Q: The target, a C_GCAxxG_C_C family protein from Slackia, offers a binder a phenylalanine on a loop, with helices on either side. The sequences come first, then the changes one at a time.
Target: MVEQQDAVIQQLIERALALHARNFNCAQCVACTLAPLVEASEDSTFRLMEGFGSGMGCKTETCGAVAGAVAMLGAANSFGPANPTSKQATYALSAECVRRFRKVHGTTECRAIRGTDAPGPLPVCDDCIADCVRIGAEIIFERQAQIEQ
Starting design: MSAKQRRLIVKIEQSKQRIARLQRKAAKIKRKMAEVASSKDSGSKEGKAEYQRLAERLIQVENAIKTQKAVLALLQEMLANA

Predicted complex (target, then binder):
Amino acid sequence: MVEQQDAVIQQLIERALALHARNFNCAQCVACTLAPLVEASEDSTFRLMEGFGSGMGCKTETCGAVAGAVAMLGAANSFGPANPTSKQATYALSAECVRRFRKVHGTTECRAIRGTDAPGPLPVCDDCIADCVRIGAEIIFERQAQIEQ
Amino acid sequence: MSAKQRRLIVKIEQSKQRIARLQRKAAKIKRKMAEVASSKDSGSKEGKAEYQRLAERLIQVENAIKTQKAVLALLQEMLANA
């Protein structure tokens, strides 16, 4: 399982970084890369996540890469509006995503991670994108292994 | 055939087997839901609770099938490009 996940996760990371080179923001990179795993539309995901870039547009709030992963964890785990009973289980996945991200980066705040208010992409943003794709995919696959048992 | 291609072929077969196991699990859950719905206890508090638990588990299994089908498609694309 881990070896199969590694190859898939590495391919997903490469795709996400390619999207970033095409001017997708951090939230769009992570969410659109993970969207096929949960049958989410790329167009709808791109549009919904646009406002989460640059720390929700004001550079002070949650990292867009984290927001993108959390959004797709919700899409992966939710029972949908006809069965609105899954939120506590989804919160557990979101919290684990945040915990793993903070272990690597110390914080989820965009400004604190970047260390500057300068416009444009920074090398640390690519690290955040790669890490959030990895963390998001790992949590999705780990949850499914539990369901399969 | 390269080593990479051989590894991808193995992963593809493993993915197909996982999907088949999940589909059998979903079918079993659907059968249990039908049995609960047709039982004498179907209208009781306990019967409704059991049906809801099964319905939620079915959604979990169906979500897992969706993800594994996407993983299979990705592995197949990777093999084609290998």
């Amino acid at each position: 399982m881990v070896e199969q996940q590694d190859a898939v996760i590495q391919q997903l990371i490469e795709r996400a970084l390619a999207l970033h080179a095409r001017n997708f923001n951090c939230a769009q990179c992570v969410a659109c890369t993970l969207a096929p795993l949960v049958e989410a539309s790329e167009d709808s995901t791109f549009r919904l996540m646009e406002g989460f870039g640059s720390g929700m547009g004001c550079k002070t709030e949650t990292c867009g890469a984290v927001a993108g992963a959390v959004a797709m964890l919700g899409a992966a785990n939710s029972f949908g509006p006809a069965n609105p009973t899954s939120k506590q289980a989804t919160y557990a996945l979101s919290a684990e995503c945040v915990r793993r991200f903070r272990k690597v980066h110390g914080t989820t705040e965009c400004r604190a991670i970047r260390g500057t208010d300068a416009p444009g992409p920074l090398p640390v943003c690519d690290d955040c994108i790669a890490d959030c794709v990895r963390i998001g995919a790992e949590i999705i696959f780990e949850r499914q292994a539990q369901i399969e048992q | 055939m390269s080593a990479k291609q051989r590894r991808l072929i193995v992963k593809i077969e493993q993915s197909k087997q996982r999907i088949a196991r999940l589909q059998r699990k979903a079918a079993k859950i659907k059968r249990k839901m039908a049995e609960v719905a047709s039982s004498k206890d179907s209208g009781s508090k306990e019967g409704k609770a059991e049906y809801q638990r099964l319905a939620e588990r079915l959604i979990q299994v169906e979500n897992a099938i969706k993800t594994q089908k996407a993983v299979l498609a990705l592995l197949q694309e990777m093999l084609a490009n290998a």
Which residue is that, and what meets it?

A: It is the target's F79. The binder is a helical minibinder, and E56, I59 and Q60 on its helix 2 all touch F79. Further along helix 2, L74 and L75 meet the target's V8, while E77 pairs with R15. On helix 1, R18 and R21 face the target's E148. All of this, structures and outcomes alike, is computed by a prediction model and has not been tested in an experiment. Each step is compared with the parent, the best design so far.

Q: The first step makes two changes: Q to T at position 14 on helix 1, and L to G at position 74 on helix 2. How does it fare?

A: It scores below the parent, which stays. L74 rests against the target's V8 and L12; G74 has only a faint contact with Q11. Q14 has little contact with Q4, and T14 has none that lasts. Losing a greasy side chain beside V8 and L12 probably hurts, though the two changes are not separated.

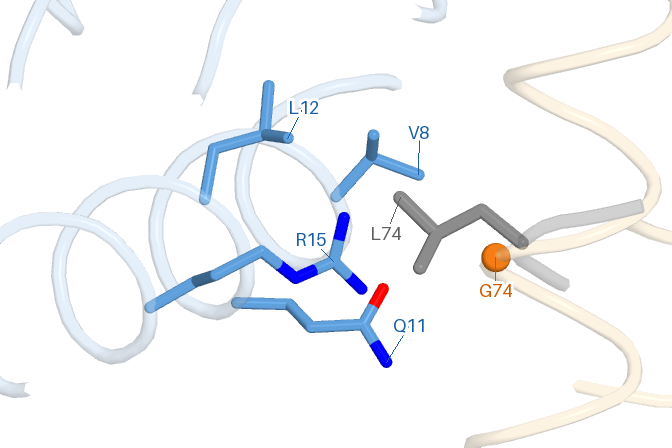
L74G, with the old side chain in gray, the new one in orange and the target's V8, Q11, L12 and R15 in blue. Here and below, any dashes link polar atoms that lie close in one sampled model; a bond that most other predictions lack is treated as absent in the text.

Q: Next come R to N at position 18 on helix 1 and E to R at position 56 on helix 2. What happens?

A: The pair is predicted to destabilize the complex, so the parent is kept. R18 forms a salt bridge with the target's E148; N18 keeps only a hydrogen bond. R56 still touches F79 but loses E56's hydrogen bond to T85, and nearby Q52 lets go of N83. Giving up a positive charge opposite E148 is a likely cost, but either change could be responsible.

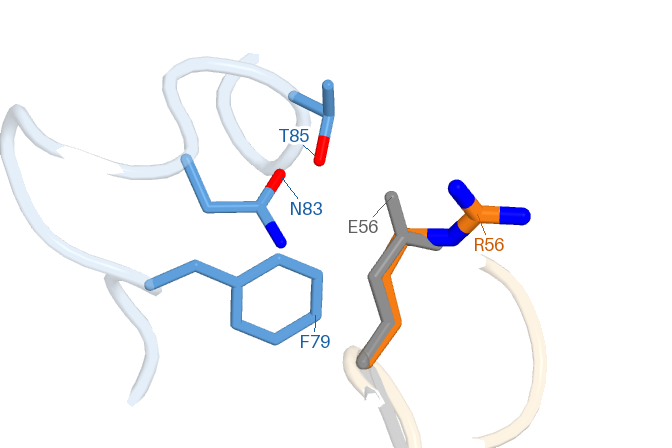
E56R beside the target's F79, N83 and T85.

Q: Now two changes on helix 2: K to R at position 66 and L to I at position 74?

A: Predicted binding is improved, and this design becomes the parent. K66 touches only the target's E39. R66 also reaches V38 and hydrogen-bonds to the backbone of V38 and A75. I74 keeps its contact with V8 but loses L12. Arginine's extra hydrogen-bonding capacity may help, but the step doesn't show which change matters.

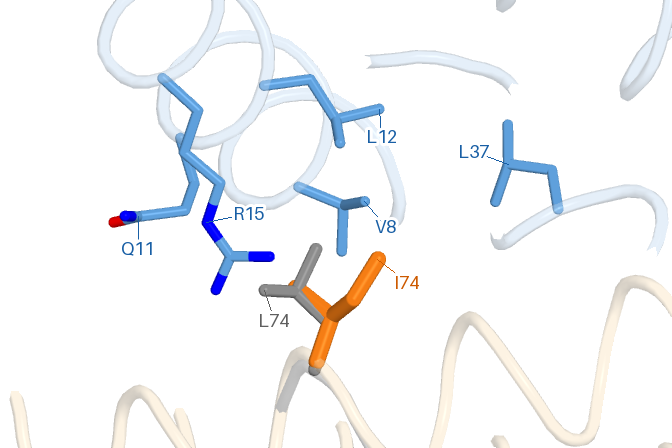
L74I near the target's V8, Q11, L12, R15 and L37.

Q: What about E to V at position 56 together with E to W at position 77, both on helix 2?

A: Predicted binding is about unchanged, so the parent stays. V56 holds on to F79 but gives up the hydrogen bond to T85. W77 trades the salt bridge with the target's R15 for contact with Q11. New nonpolar surface may offset the lost polar contacts, though the pair can't say which change does what.

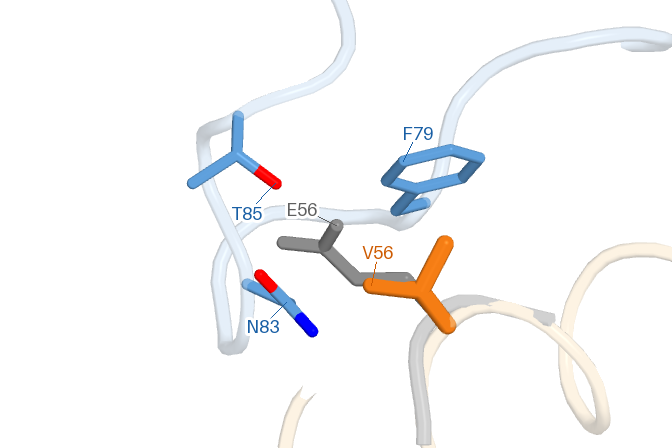
E56V beside the target's F79, N83 and T85.

Q: A single change on helix 1 follows: K to F at position 11?

A: It is predicted to bind more tightly, and it becomes the parent. K11 has only passing contact with the target's E3, Q4 and A7. F11 settles firmly against all three, and its backbone hydrogen-bonds to Q4. A large aromatic ring probably uses this surface better than a flexible charged chain does.

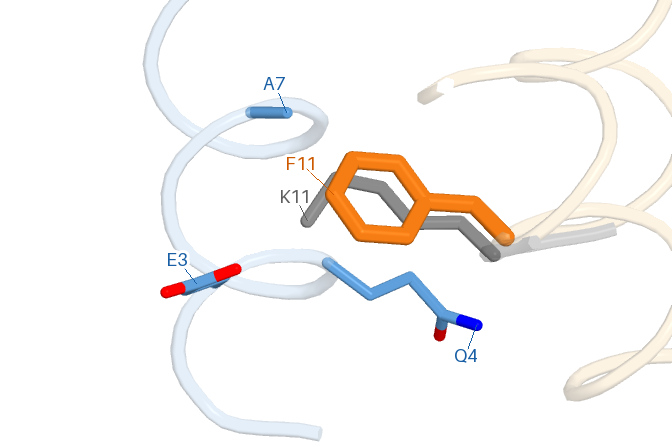
K11F with the target's E3, Q4 and A7.

Q: On helix 2, what does A to H at position 64 do?

A: The step scores below the parent, which is retained. A64 is a small residue against the target's Q144. H64 touches R143, Q144 and I147, and K25 gains a hydrogen bond to the backbone of I147. More contact comes with a worse prediction, so the contacts don't explain the result; the bulk of histidine may be poorly accommodated.

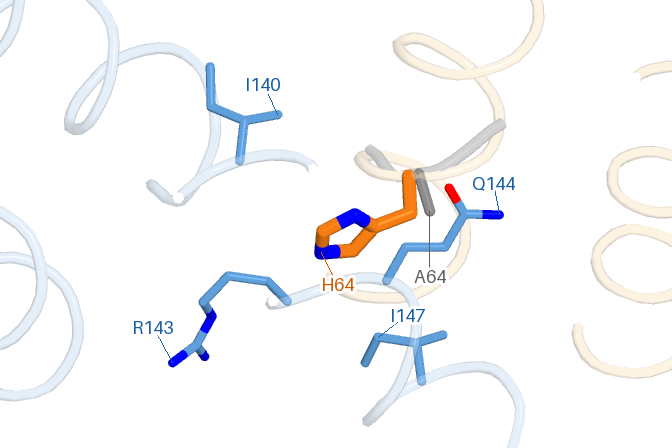
A64H among the target's I140, R143, Q144 and I147.

Q: The same A to H at position 64 is now joined by E to N at position 56?

A: The pair is predicted to bind more weakly, and the parent stands. N56 still touches F79 but swaps its hydrogen-bond partner from T85 to N83. H64 bonds to the backbone of Q144 and touches E148. Elsewhere, F11 loses A7, while Q52 and I59 lose N83. As A64H already scores lower by itself, this step says little about N56.

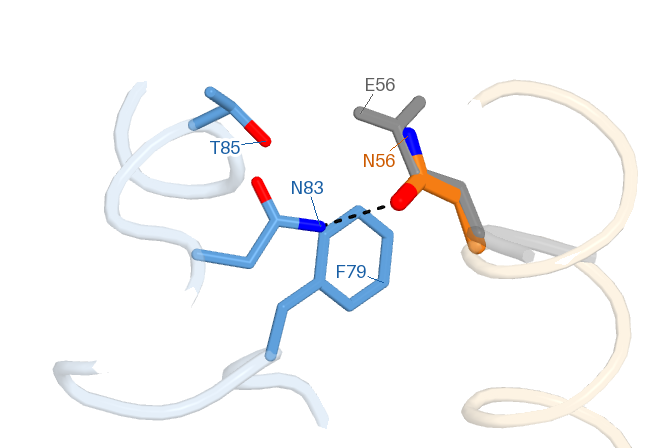
E56N beside the target's F79, N83 and T85.

Q: Then I to D at position 59, in the middle of helix 2?

A: This change is predicted to destabilize the complex, so it is not carried forward. I59 lies against the target's F79 and N83; D59 has only slight contact with F79. Nearby, Q52 loses its bond to N83, E56 its bond to T85, and Q60 its contact with F79. R66 does gain a salt bridge with E39. A charged group is probably a poor partner for the ring of F79.

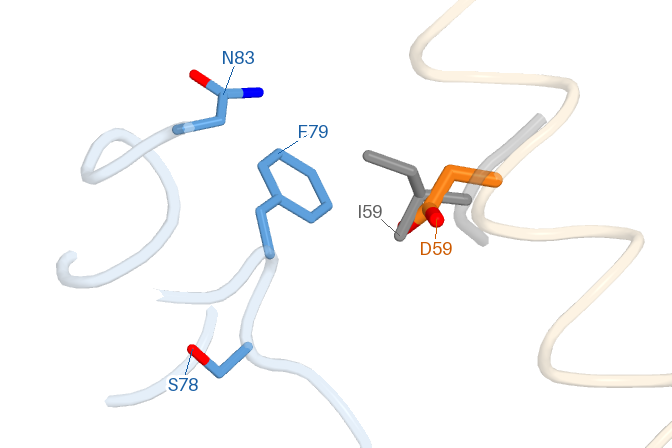
I59D near the target's S78, F79 and N83.

Q: Next, V to R at position 10 on helix 1, with A to H at position 64 on helix 2?

A: Predicted binding is reduced, and the parent is unchanged. Neither V10 nor R10 has a lasting contact with the target. H64 now hydrogen-bonds to both Q144 and E148, yet the step still falls short. Those added bonds apparently don't repay the cost of histidine here, although R10 may contribute too.

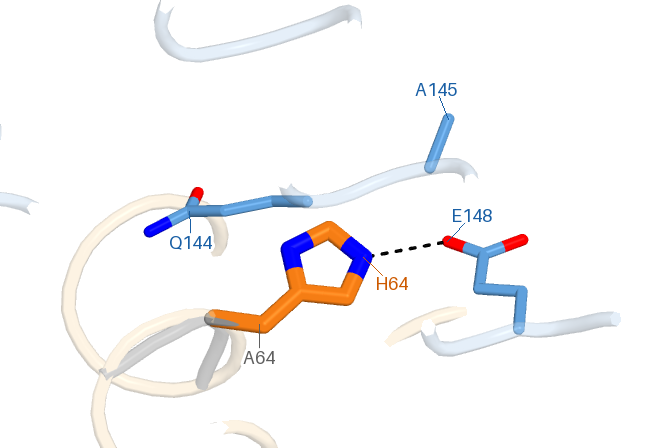
A64H with the target's Q144, A145 and E148.

Q: Two changes on helix 2: A to L at position 55 and I to D at position 59?

A: The design scores below the parent, which remains in place. L55 gains contact with the target's N83, which A55 doesn't touch. D59 keeps F79 this time and hydrogen-bonds to N83. Even with those contacts the prediction is worse, which fits the idea that a charge is costly beside F79.

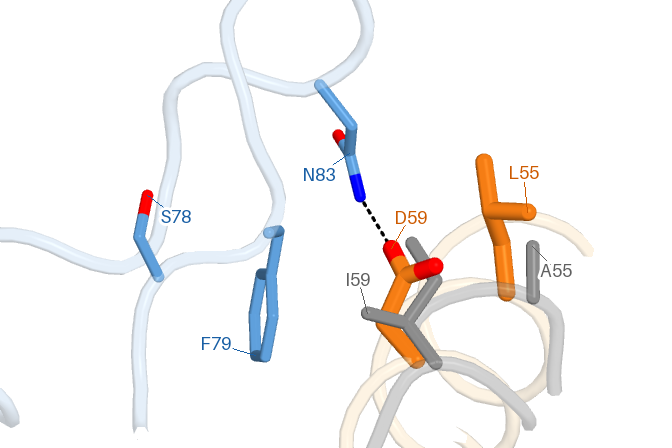
I59D and A55L near the target's S78, F79 and N83.

Q: What if I to D at position 59 is combined with A to H at position 64?

A: The complex is predicted to be far less stable, and the parent stays. D59 has no lasting contact, and E56 loses both F79 and T85. H64 gains bonds to Q144 and E148, and R66 pairs with E39. Each change scores lower alone, and the new polar contacts apparently don't make up for the lost nonpolar contact at F79.

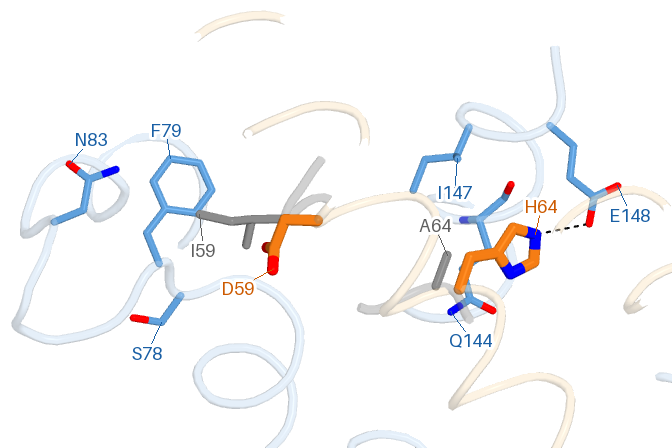
A64H and I59D among the target's S78, F79, N83, Q144, I147 and E148.

Q: Now Q to E at position 14 on helix 1, with A to G at position 70 on helix 2?

A: The pair is predicted to stabilize the complex and becomes the parent. E14 is only loosely near the target's M1 and Q4. A70 rests on L37, whereas G70 just grazes P36 and L37. I74 regains contact with L12. The direct contacts hardly account for the gain; glycine may ease the fit, but E14 can't be ruled out as the source.

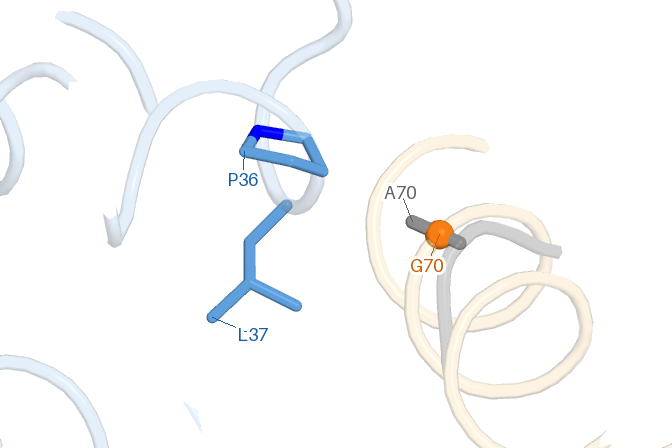
A70G beside the target's P36 and L37.

Q: Next, Q to H at position 52 and N to R at position 63, both on helix 2?

A: Predicted binding is much reduced, so the parent is kept. H52 loses the hydrogen bond to the target's N83. N63 bonds to the backbone of A76 and S78; R63 bonds to that of N77 instead and leans on F79. E56 also loses T85, and A64 loses Q144. A long, charged side chain may fit badly where compact asparagine sits, though the changes came together.

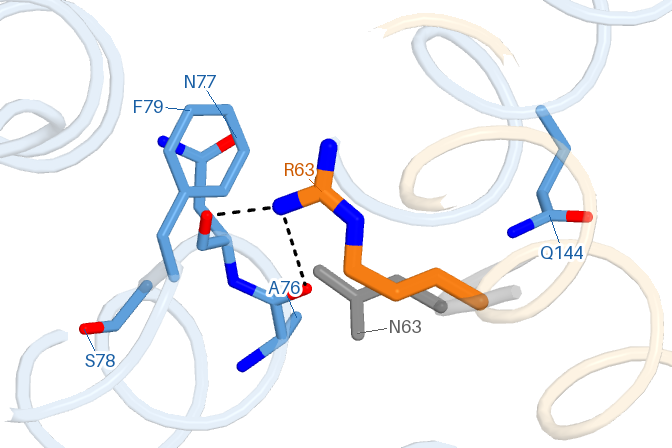
N63R among the target's A76, N77, S78, F79 and Q144.

Q: Helix 2 again: R to Q at position 66 and G to F at position 70?

A: The step scores below the parent, which holds its place. Q66 keeps E39 but loses V38 and the hydrogen bond to the backbone of A75. F70 presses on P36 and L37, where G70 has only light contact. Removing a positive charge near E39 may hurt, and so may the bulk of F70; the step doesn't separate them.

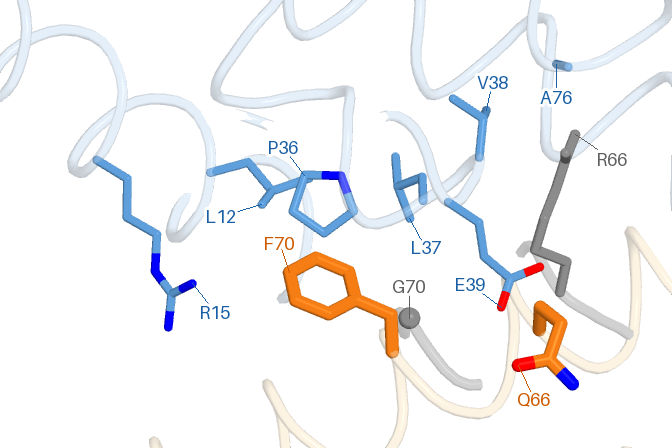
R66Q and G70F near the target's L12, R15, P36, L37, V38, E39 and A76.

Q: Then E to D at position 77, near the end of helix 2?

A: Predicted binding is about the same, and the parent is retained. Both E77 and D77 form a salt bridge with the target's R15. Keeping the negative charge probably matters more here than one carbon of length.

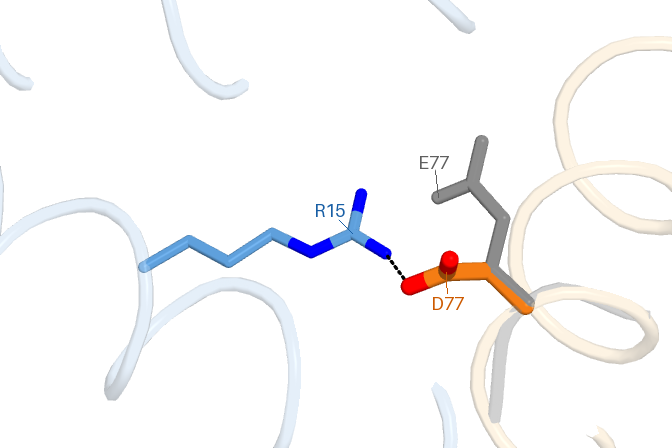
E77D facing the target's R15.

Q: What about F to K at position 11 on helix 1, with I to L at position 74 on helix 2?

A: The pair is predicted to bind more weakly, so neither change is kept. K11 touches only Q4, losing E3, A7 and the backbone hydrogen bond. L74 keeps L12 but loses V8, and T67 loses L37 and F141. Losing the aromatic ring is a likely cause, since K11F helped alone, but L74 may add to the loss.

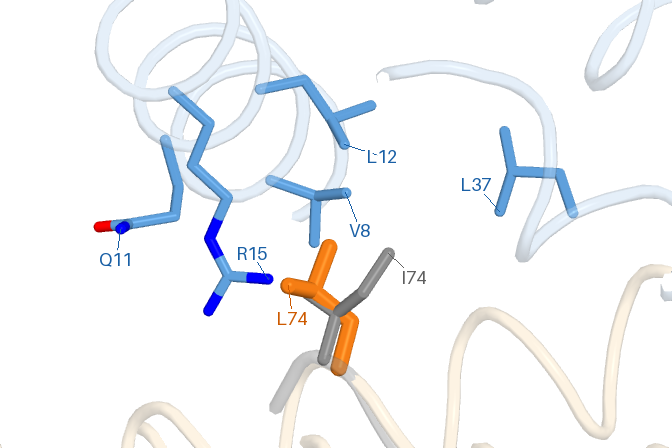
I74L near the target's V8, Q11, L12, R15 and L37.

Q: On helix 2, V to W at position 71?

A: This change is predicted to destabilize the complex, and the parent stays. V71 touches only F141. W71 adds Q5, V8 and L37, plus a hydrogen bond to Q4. In exchange, F11 loses its backbone bond to Q4, and T67 loses L37 and its bond to Q144. The larger ring system probably disturbs neighbors that valine leaves in place.

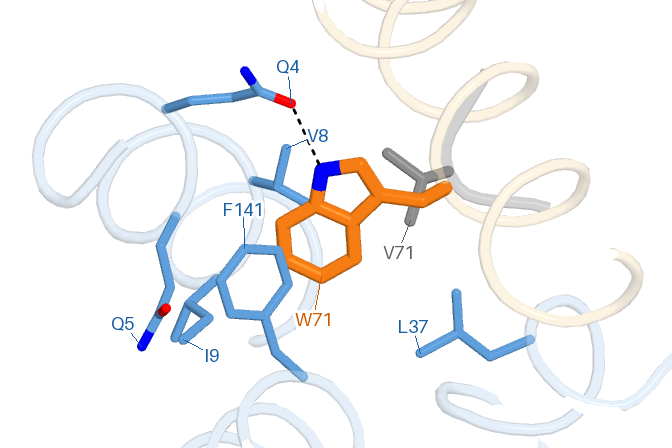
V71W among the target's Q4, Q5, V8, I9, L37 and F141.

Q: And L to G at position 22 on helix 1, with Q to R at position 52 on helix 2?

A: The step scores about level with the parent, which is kept. L22 loses its contact with E148, and Q52 its hydrogen bond to N83; neither replacement has a lasting contact. T67 also loses L37 and Q144, while R18 gains Q144. The original contacts may contribute little, or the two changes may offset each other.

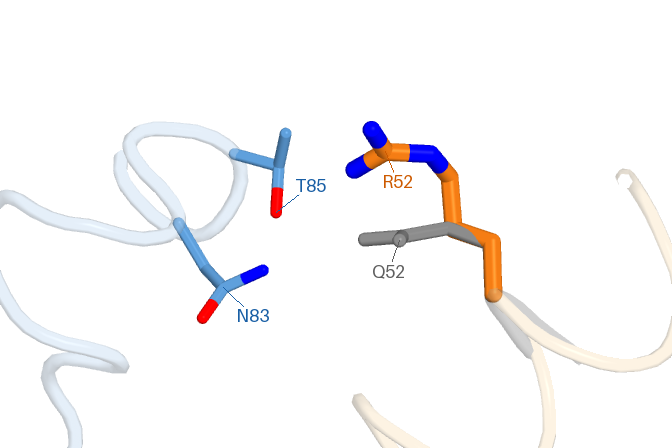
Q52R near the target's N83 and T85.

Q: Which design is best overall?

A: It is the parent set by Q14E and A70G, which also carries K11F, K66R and L74I. It is predicted to bind far more tightly than the starting design.
Final design: MSAKQRRLIVFIEESKQRIARLQRKAAKIKRKMAEVASSKDSGSKEGKAEYQRLAERLIQVENAIRTQKGVLAILQEMLANA

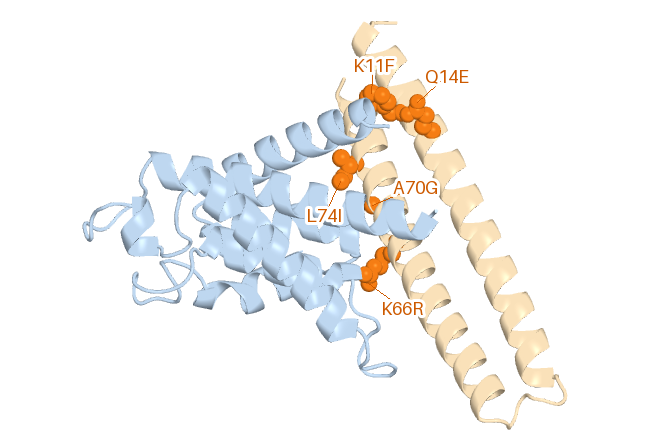
The whole final complex, with the target in pale blue, the binder in pale orange and the side chains that differ from the start as orange spheres.

Q: So what does this target want from a binder?

A: The predictions favor a greasy residue at position 59 against F79; aspartate there scores lower every time. They favor an aromatic at 11 over E3, Q4 and A7, and valine rather than tryptophan at 71 by F141. Position 64, against Q144, favors small alanine, and histidine is best avoided even when it adds hydrogen bonds.

Other lessons are less certain, because changes came together. Position 74 seems to need a branched aliphatic residue for V8 and L12, with isoleucine in the best design. Arginine at 66 and glycine at 70 both arrived in improved pairs. Asparagine at 63 and arginine at 18, opposite E148, look worth keeping. At 77, either acid serves R15, and the step with tryptophan there also held level. Positions 22 and 52 look more tolerant, though Q52H was part of a much worse pair.

The broad lesson is to match nonpolar surface with nonpolar side chains, keep charges opposite their partners, and not judge a change by how many contacts it adds.